# Design notes: a three-helix minibinder against a Dyella HAD domain

The site posed a mixed chemical problem. Much of it was loop, with polar side chains and backbone groups that hydrogen-bond well only to a well-placed partner. Beside the loops, helices exposed a few large aromatic side chains that favored nonpolar cover. A small binder had to serve both surfaces at once.

The target was a HAD domain-containing protein from an unclassified Dyella. HAD proteins form a large superfamily that includes many phosphatases. The binder was a 90-residue minibinder. Structures and outcomes alike were computed: each verdict reflects a prediction model's view of the interface, not a laboratory measurement.

Target sequence: MTPKWPGLRGHPVLFCDVDGVLHHNQSGTFCWLPEFHSILDACPWLDVVLSTNWRTGSRAFLLQQLDMSRAETSHLAERVRDVTGPELSGRYKRHDEIVAFARSRGVHRFVALDDAPFPPTCEWVFRTNPDEGIGGDRCREALEFIQRLLAPA

Starting binder, the first baseline: MSSSSNELLSEEDQQDFRIFLQVVNNYLFRKGLKPIPTKPKKVTVSELDKMVAKNGKNFKVVYEQMMKMDPDSEMARQFKRFYDKYMKKR

Predicted structure:
């Protein structure tokens, strides 16, 4: 019962939601995985922490859902380092879960992709429309956001 | 027979079903099949029974794949409890 996430290694972190980011709303299709994979390939210095309700699944299961178990994409699996938790409550619970994780693990350079409510003063979230996620032009915009805030000097 | 309940699933069962349905939809999408519509509204036992009657083959395939891949996780235990309650033959 102790399958372990590999943990953080000092790289900048993308906190990535699933619902409304990698697929429409709560559909489960993961239709925007090609977009997600392309962002990770464009940003080889970036690691991922999943900020999702799916966190009760094993690492192997979550990587399968992210299509990172195939030979063509398995190079991305090592980039997914952890999941947030525990689940919090309140209007800005997703923001609070990410902040708590970042504080407890010493993450200083990070952004989020998420459709949930965040405080209006939060500058490190690329907030998606849940019907669009990172599809189409949103992928380019999300990539530019990530690069602007986190790309190495 | 109309022995099905119109009662809502418990909050725990609502959450388990929502996640299970999303896993099924990932499988369906990868196969080029139409995903099952997902609802923001809570599900009744009667609605779940209808979905199980319609989709049972795919639910069984996905459940068995999950149990093979990830038998010991908290998610697997949640899915087993949920599947045994609503989806096994009676």
């Amino acid at each position: 019962m102790t399958p372990k996430w590999p943990g953080l290694r000092g790289h900048p972190v993308l906190f990535c939601d699933v619902d409304g980011v990698l697929h429409h709303n709560q559909s489960g299709t993961f239709c925007w995985l090609p977009e997600f994979h392309s962002i990770l390939d464009a940003c080889p210095w970036l690691d991922v922490v999943l900020s999702t309700n799916w966190r009760t699944g094993s690492r192997a299961f979550l990587l399968q859902q992210l299509d990172m178990s195939r030979a063509e994409t398995s190079h991305l699996a090592e980039r997914v380092r952890d999941v947030t938790g525990p689940e919090l409550s309140g209007r800005y619970k997703r923001h609070d879960e990410i902040v708590a994780f970042a504080r407890s693990r010493g993450v200083h350079r990070f952004v989020a992709l998420d459709d949930a409510p965040f405080p209006p003063t939060c500058e490190w979230v690329f907030r998606t429309n849940p019907d669009e996620g990172i599809g189409g032009d949103r992928c380019r915009e999300a990539l530019e956001f990530i690069q602007r805030l986190l790309a190495p000097a | 027979m109309s022995s099905s309940s119109n009662e809502l699933l418990s909050e725990e069962d609502q959450q388990d079903f929502r996640i299970f349905l999303q896993v099924v939809n990932n499988y369906l999408f990868r196969k080029g099949l139409k995903p099952i519509p997902t609802k923001p509204k809570k599900v009744t036992v009667s609605e779940l029974d209808k979905m199980v009657a319609k989709n049972g083959k795919n639910f069984k395939v996905v459940y068995e794949q999950m149990m093979k891949m990830d038998p010991d996780s908290e998610m697997a235990r949640q899915f087993k409890r949920f599947y045994d309650k609503y989806m096994k033959k009676r």

Each candidate was compared with the baseline, meaning the best design so far, and replaced it only if it was predicted to be better.

## 1. Met69Tyr

Predicted affinity class for Met69Tyr: unaltered, so the baseline stayed. Binder Met69, on helix 2, packed against target Phe61 and Gln64. Tyr69 kept both contacts, added packing on Ala60 and hydrogen-bonded to that residue's backbone. The extra contacts brought no predicted gain, and the model gave no clear reason.

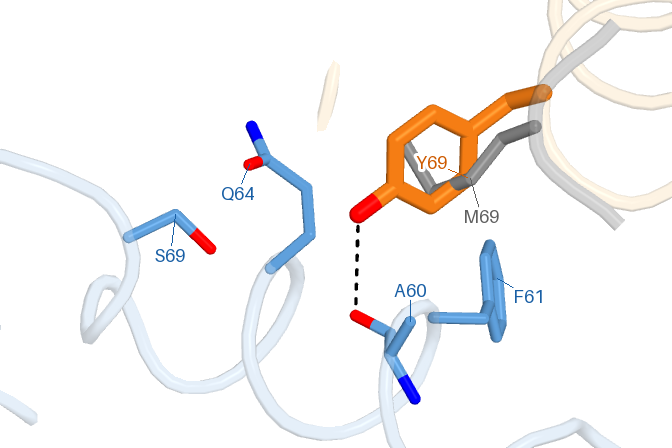
Met69Tyr near target Ala60, Phe61 and Gln64, with the old side chain in gray, the new one in orange and target residues in blue. Dashes in these pictures mark polar contacts in a single prediction; the text counts only contacts that most of the models share.

## 2. Val23Tyr

The short version for Val23Tyr: likely worse binding, and the baseline was kept. On helix 1, binder Val23 packed against target Trp54 and Phe61. Tyr23 still did, and also reached Gln65. Nearby, however, binder Asn26 lost its hydrogen bond to Gln65, and Glu74 lost its packing on Thr56. The bulkier side chain may have disturbed its neighbors.

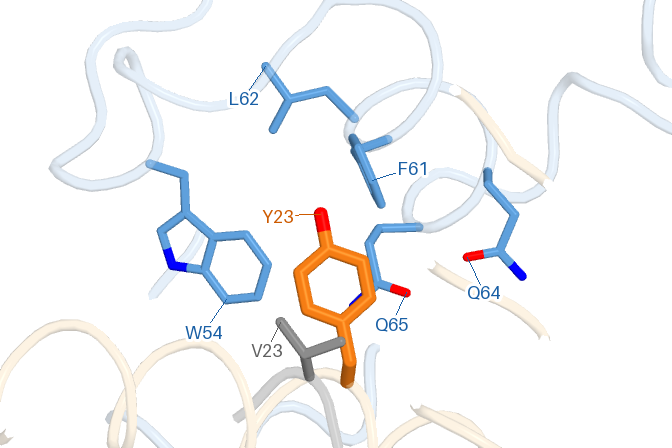
Val23Tyr beside target Trp54, Phe61 and Gln65.

## 3. Ile19Leu and Met69Ser

Model output for Ile19Leu with Met69Ser: improved predicted binding to the target. The double mutant became the new baseline. At the start of helix 1, Ile19 had only grazed target Asn53, whereas Leu19 packed on Trp54. On helix 2, Ser69 gave up Met69's contacts with Phe61 and Gln64 and made no lasting ones. Binder Gln78 also gained a hydrogen bond to Thr56. Nonpolar cover for Trp54 may have helped, but the pair was tested together, so neither mutation can take the credit.

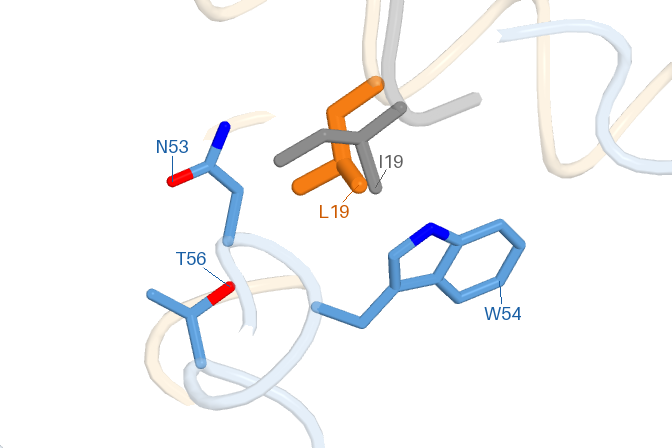
Ile19Leu near target Asn53, Trp54 and Thr56.

## 4. Met75Phe

As a result of Met75Phe, predicted affinity decreased sharply, and the baseline stood. Binder Met75, on helix 3, packed on target Trp54, Thr56, Gly57 and Phe61, while its backbone hydrogen-bonded with that of Thr56. Phe75 lost the Trp54 contact and the backbone bond. Hydrogen bonds from binder Glu74 and Gln78 to Thr56 went too. A rigid ring probably fitted this crowded spot less well than methionine's flexible chain.

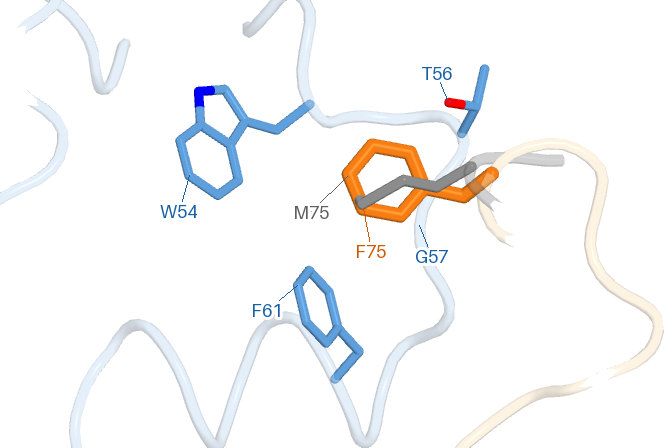
Met75Phe among target Trp54, Thr56, Gly57 and Phe61.

## 5. Met66Val and Met75Tyr

Predicted affinity class for Met66Val with Met75Tyr: compromised, leaving the baseline in place. On helix 2, Met66 packed on target Phe61, which the shorter Val66 only just reached. On helix 3, Tyr75 lost the Trp54 packing and the backbone bond with Thr56, as Phe75 had. A second aromatic residue thus did poorly at position 75, although the valine may have shared in the loss.

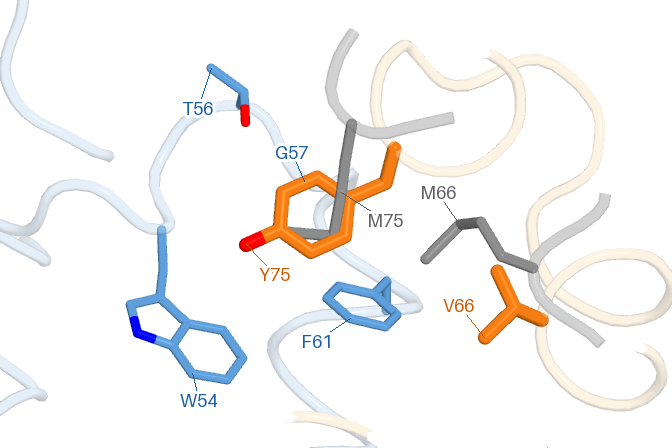
Met75Tyr and Met66Val around target Trp54, Thr56, Gly57 and Phe61.

## 6. Ser73His

The short version for Ser73His: likely worse binding, with no change of baseline. Ser73, in the loop before helix 3, made only light contact with target Thr56, Gly57 and Ser58. His73 hydrogen-bonded to the backbone of all three and packed on the last two. Meanwhile, binder Asp70 lost its hydrogen bond to the Ser58 backbone, and Glu74 lost its backbone bond with Thr56. The larger side chain may have gained its contacts at its neighbors' expense.

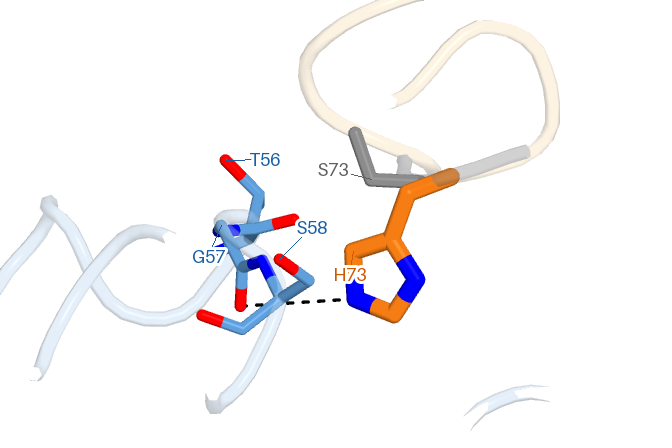
Ser73His at target Thr56, Gly57 and Ser58.

## 7. Asn26Met

Model output for Asn26Met: impaired predicted binding to the target, so the baseline held. In the middle of helix 1, Asn26 hydrogen-bonded to the backbone of target Gly28 through its side chain, and its own backbone bonded there as well. Met26 lost both bonds and packed on Phe30 and Gln65 instead. A nonpolar side chain probably could not make up for the lost polar contacts.

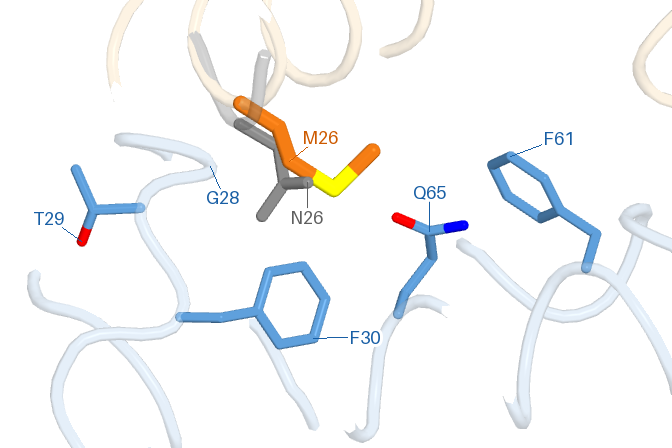
Asn26Met near target Gly28, Phe30 and Gln65.

## 8. Asn26Asp and Glu74Arg

As a result of Asn26Asp with Glu74Arg, predicted affinity decreased by a wide margin, and the baseline remained. Asn26 had bonded to target Gly28 from helix 1, while Glu74 had packed on Thr56 from helix 3 and shared a backbone bond with it. The model could not settle on a placement for the double mutant, so there were no new contacts to read. Both mutations changed the charge, and their effects could not be separated.

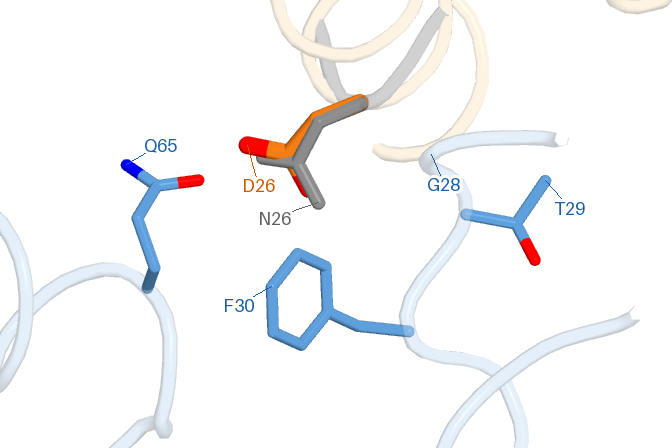
Asn26Asp near target Gly28, Thr29, Phe30 and Gln65, with the variant laid onto the earlier design's pose.

## 9. Phe29Val

Predicted affinity class for Phe29Val: improved, making this the new baseline. On helix 1, binder Phe29 packed on target Thr29, and the smaller Val29 did the same. Around it, binder Gln22 gained a hydrogen bond to His23, Asn25 packed on Gly28, and Arg30 bonded to the backbone of Gln64. The smaller side chain may simply have given its neighbors room.

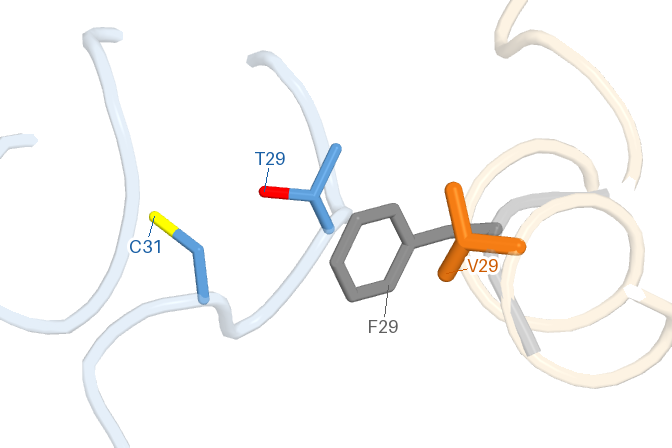
Phe29Val beside target Thr29 and Cys31.

## 10. Asn26Arg and Met75Phe

The short version for Asn26Arg with Met75Phe: likely worse binding, and the baseline was retained. Asn26 now shared a backbone bond with target Gly28 and hydrogen-bonded to Gln65. Arg26 kept the first, bonded to the backbone of Gln65 and packed on Phe30 and Gln65. Phe75 kept all of Met75's listed contacts, but Glu74 lost its backbone bond with Thr56 and Gln78 its packing there. Phenylalanine had done badly alone at position 75, so it was the likelier culprit, though this pair did not prove it.

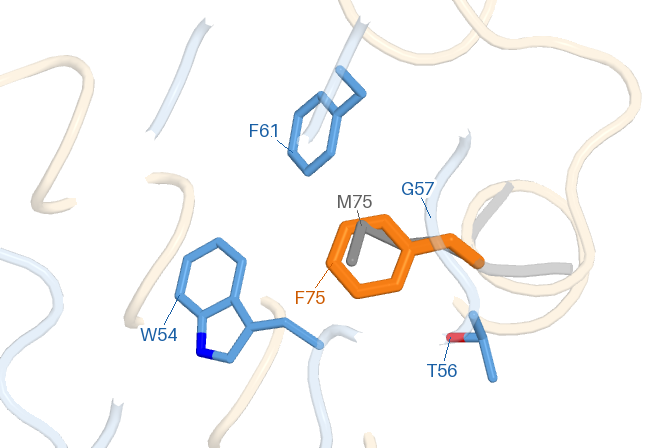
Met75Phe with target Trp54, Thr56, Gly57 and Phe61.

## 11. Leu19Thr and Asp70Met

Model output for Leu19Thr with Asp70Met: impaired predicted binding to the target, leaving the baseline unchanged. Leu19 had packed on target Trp54, but the smaller, more polar Thr19 held no steady contact. Asp70, in the loop after helix 2, had hydrogen-bonded to both the side chain and the backbone of Ser58. Met70 could only pack there and on Phe61. Either loss could explain the result.

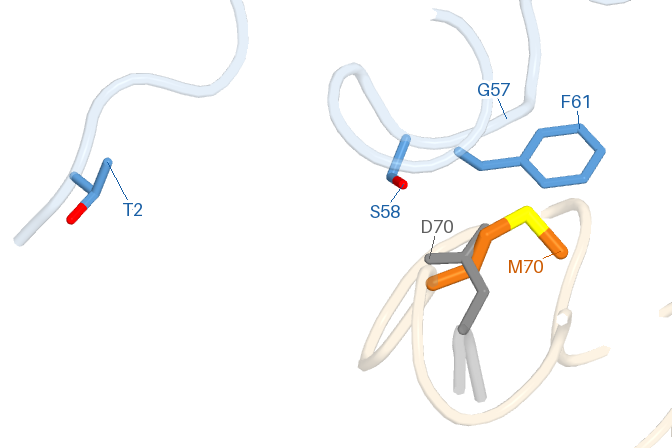
Asp70Met near target Ser58 and Phe61.

## 12. Asn26Asp and Glu74Tyr

As a result of Asn26Asp with Glu74Tyr, predicted affinity decreased greatly, and the baseline was not replaced. Asn26's bonds with target Gly28 and Gln65, and Glu74's contacts with Thr56, had no readable successors, because the model again found no reliable placement. Asn26Asp was common to both such failures. That made the negative charge at position 26 suspect, but it was never tested alone.

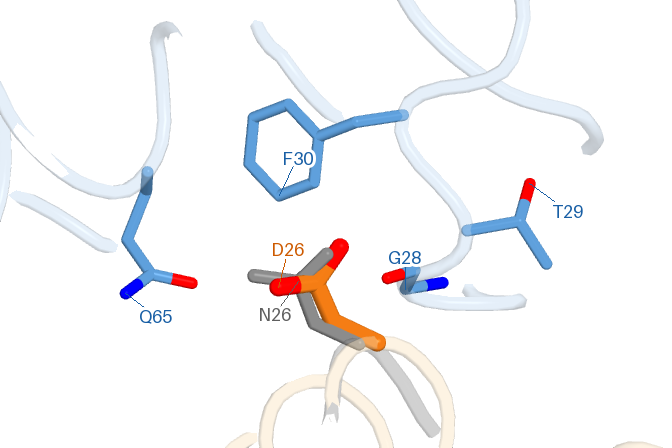
Asn26Asp near target Gly28, Thr29, Phe30 and Gln65, with the variant laid onto the earlier design's pose.

## 13. Arg18Lys and Leu19His

Predicted affinity class for Arg18Lys with Leu19His: severely compromised, so the baseline stayed put. At the start of helix 1, Lys18 packed on target Gln26, which Arg18 had only brushed. His19 lost Leu19's packing on Trp54 and came only loosely near Asn53 and Thr56. Binder Gln78 also lost its contacts with Thr56. The more polar histidine was probably a poor cover for Trp54, though the pair left the blame shared.

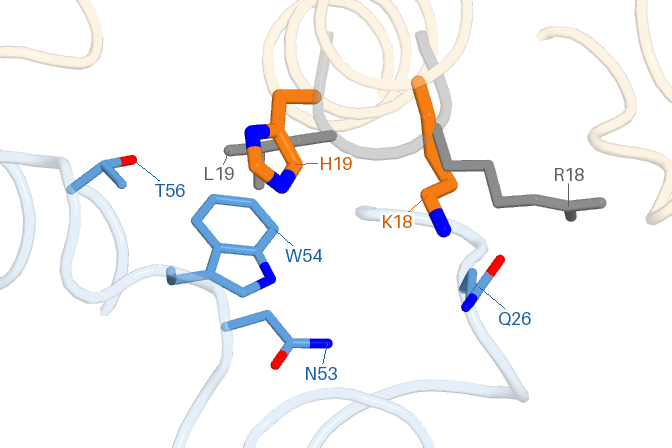
Leu19His and Arg18Lys near target Gln26, Asn53, Trp54 and Thr56.

## 14. Arg18Lys and Arg30Gln

The short version for Arg18Lys with Arg30Gln: likely no change, and the baseline was carried on. Lys18 touched target Gln26 as lightly as Arg18 had. Farther along helix 1, Arg30 had hydrogen-bonded to the backbone of Gln64 and Gln65, while the shorter, uncharged Gln30 made no steady contact. Those bonds may have been worth little to the prediction, unless the two mutations offset each other.

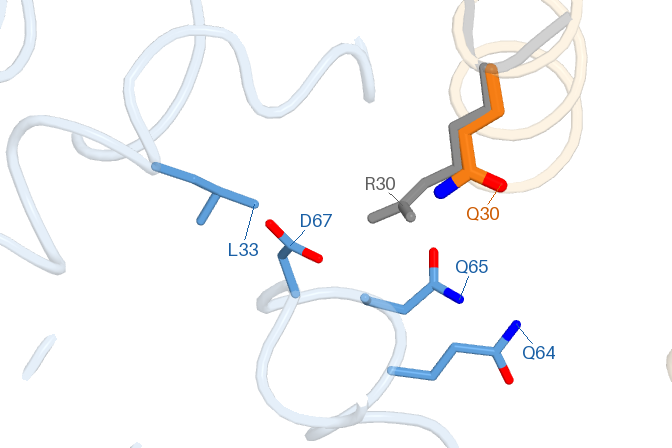
Arg30Gln near target Gln64, Gln65 and Asp67.

## 15. Leu19His

Model output for Leu19His: strongly impaired predicted binding to the target, with the baseline unmoved. His19 packed on target Asn53 instead of Trp54. Binder Gln22 lost its hydrogen bond to His23, and Gln78 lost its bond to Thr56. With position 18 untouched, the histidine alone was enough for a large predicted loss, in keeping with a need for nonpolar cover over Trp54.

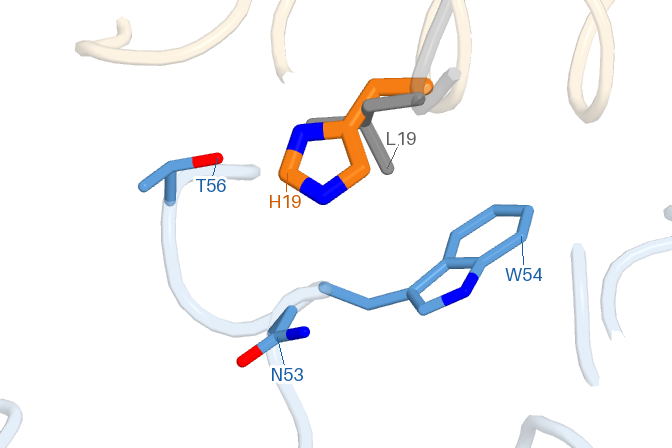
Leu19His beside target Asn53, Trp54 and Thr56.

## 16. Asn26Arg

As a result of Asn26Arg, predicted affinity increased, and this candidate became the baseline. Asn26 had shared a backbone bond with target Gly28 and hydrogen-bonded to Gln65. Arg26 kept the backbone bond, hydrogen-bonded to the backbone of Thr29 and Gln65, and packed on Phe30 and Gln65. The longer side chain probably helped by reaching more of the loop. This result also strengthened the case against Met75Phe in the earlier pairing.

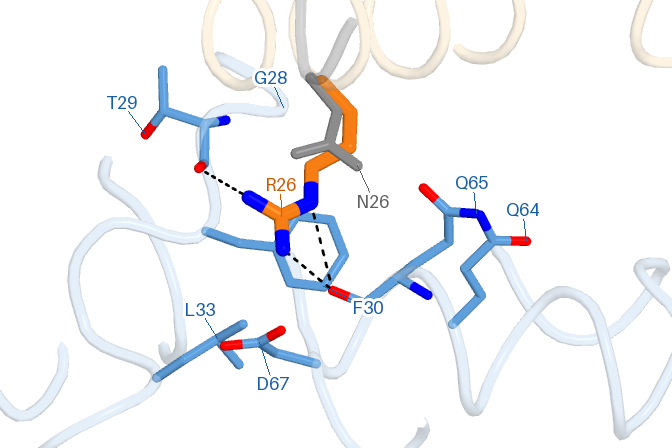
Asn26Arg near target Gly28, Thr29, Phe30 and Gln65.

## 17. Arg26His and Arg30Lys

Predicted affinity class for Arg26His with Arg30Lys: unaltered, so the baseline did not move. His26 kept the backbone bond with target Gly28 and the packing on Phe30 and Gln65. It bonded to the Gln65 side chain but lost arginine's bonds to the backbone of Thr29 and Gln65. Lys30 barely met Gln64, where Arg30 had packed and hydrogen-bonded to the backbone. The contacts did not explain why these losses cost so little.

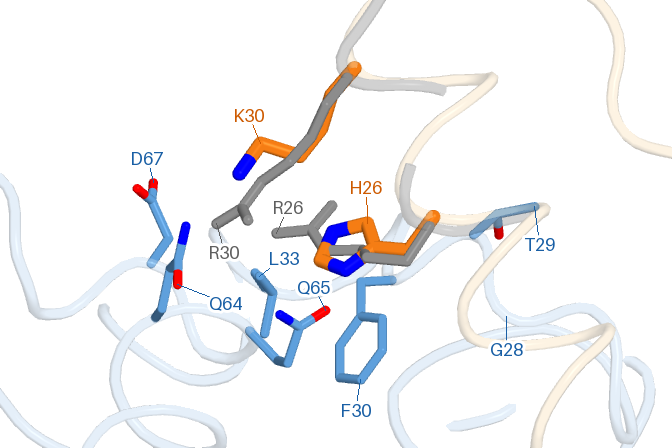
Arg26His and Arg30Lys near target Gly28, Thr29, Phe30, Gln64 and Gln65.

## 18. Val29Arg and Met75Phe

The short version for Val29Arg with Met75Phe: likely much worse binding, and the baseline was kept. Val29 had packed on target Thr29, and Met75 had covered Trp54, Thr56, Gly57 and Phe61. The model found no dependable placement for the double mutant. A long, charged side chain may have suited the spot beside Thr29 poorly, but Phe75 had also accompanied every earlier loss in which it appeared.

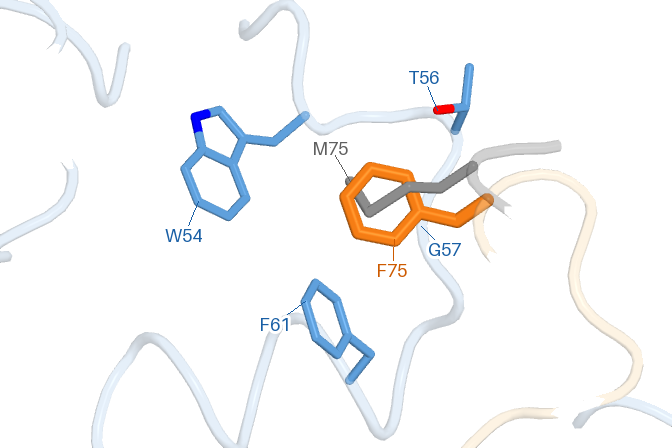
Met75Phe near target Trp54, Thr56, Gly57 and Phe61.

## The best design

The best design was the Asn26Arg candidate, which also carried Ile19Leu, Met69Ser and Phe29Val. It was predicted to bind far better than the starting binder, with a confidently modelled interface.

Final binder sequence: MSSSSNELLSEEDQQDFRLFLQVVNRYLVRKGLKPIPTKPKKVTVSELDKMVAKNGKNFKVVYEQMMKSDPDSEMARQFKRFYDKYMKKR

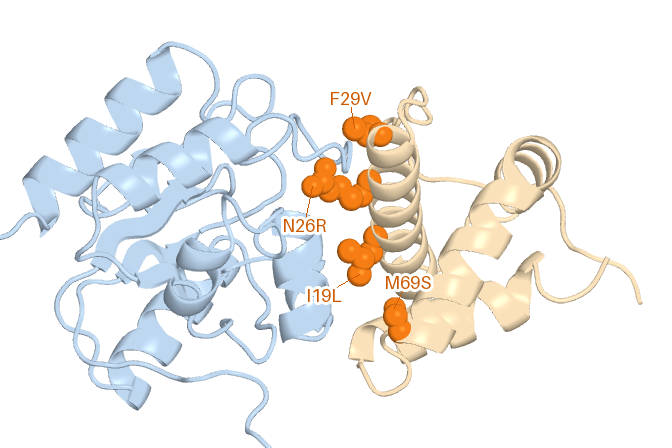
The whole final complex, with the target in pale blue, the binder in pale orange and the side chains that differ from the start as orange spheres.

## What this target wants from a binder

The predictions favored a nonpolar patch over target Trp54 and Phe61, built from binder Leu19, Val23, Met66 and Met75. Position 19 called for a nonpolar side chain: histidine alone was costly, and threonine fell in a pair. Position 75 favored flexible methionine, since every candidate with phenylalanine or tyrosine there lost ground, even when the listed contacts survived.

Along the target's Gly28 to Phe30 loop, position 26 favored a side chain that could both hydrogen-bond and pack. Arginine was predicted to beat asparagine, histidine held level in a pair, and methionine was worse. Aspartate is best avoided there, with the caution that it always came with a change at Glu74. At position 29, small valine was preferred to phenylalanine, and arginine failed only in company with Phe75.

Asp70 was worth keeping for its hydrogen bonds to Ser58, though its replacement was tested only alongside Leu19Thr. Positions 18 and 30 looked tolerant. Finally, added contacts were a poor guide by themselves: Val23Tyr and Ser73His both gained some while neighboring contacts disappeared, and both were predicted to bind worse.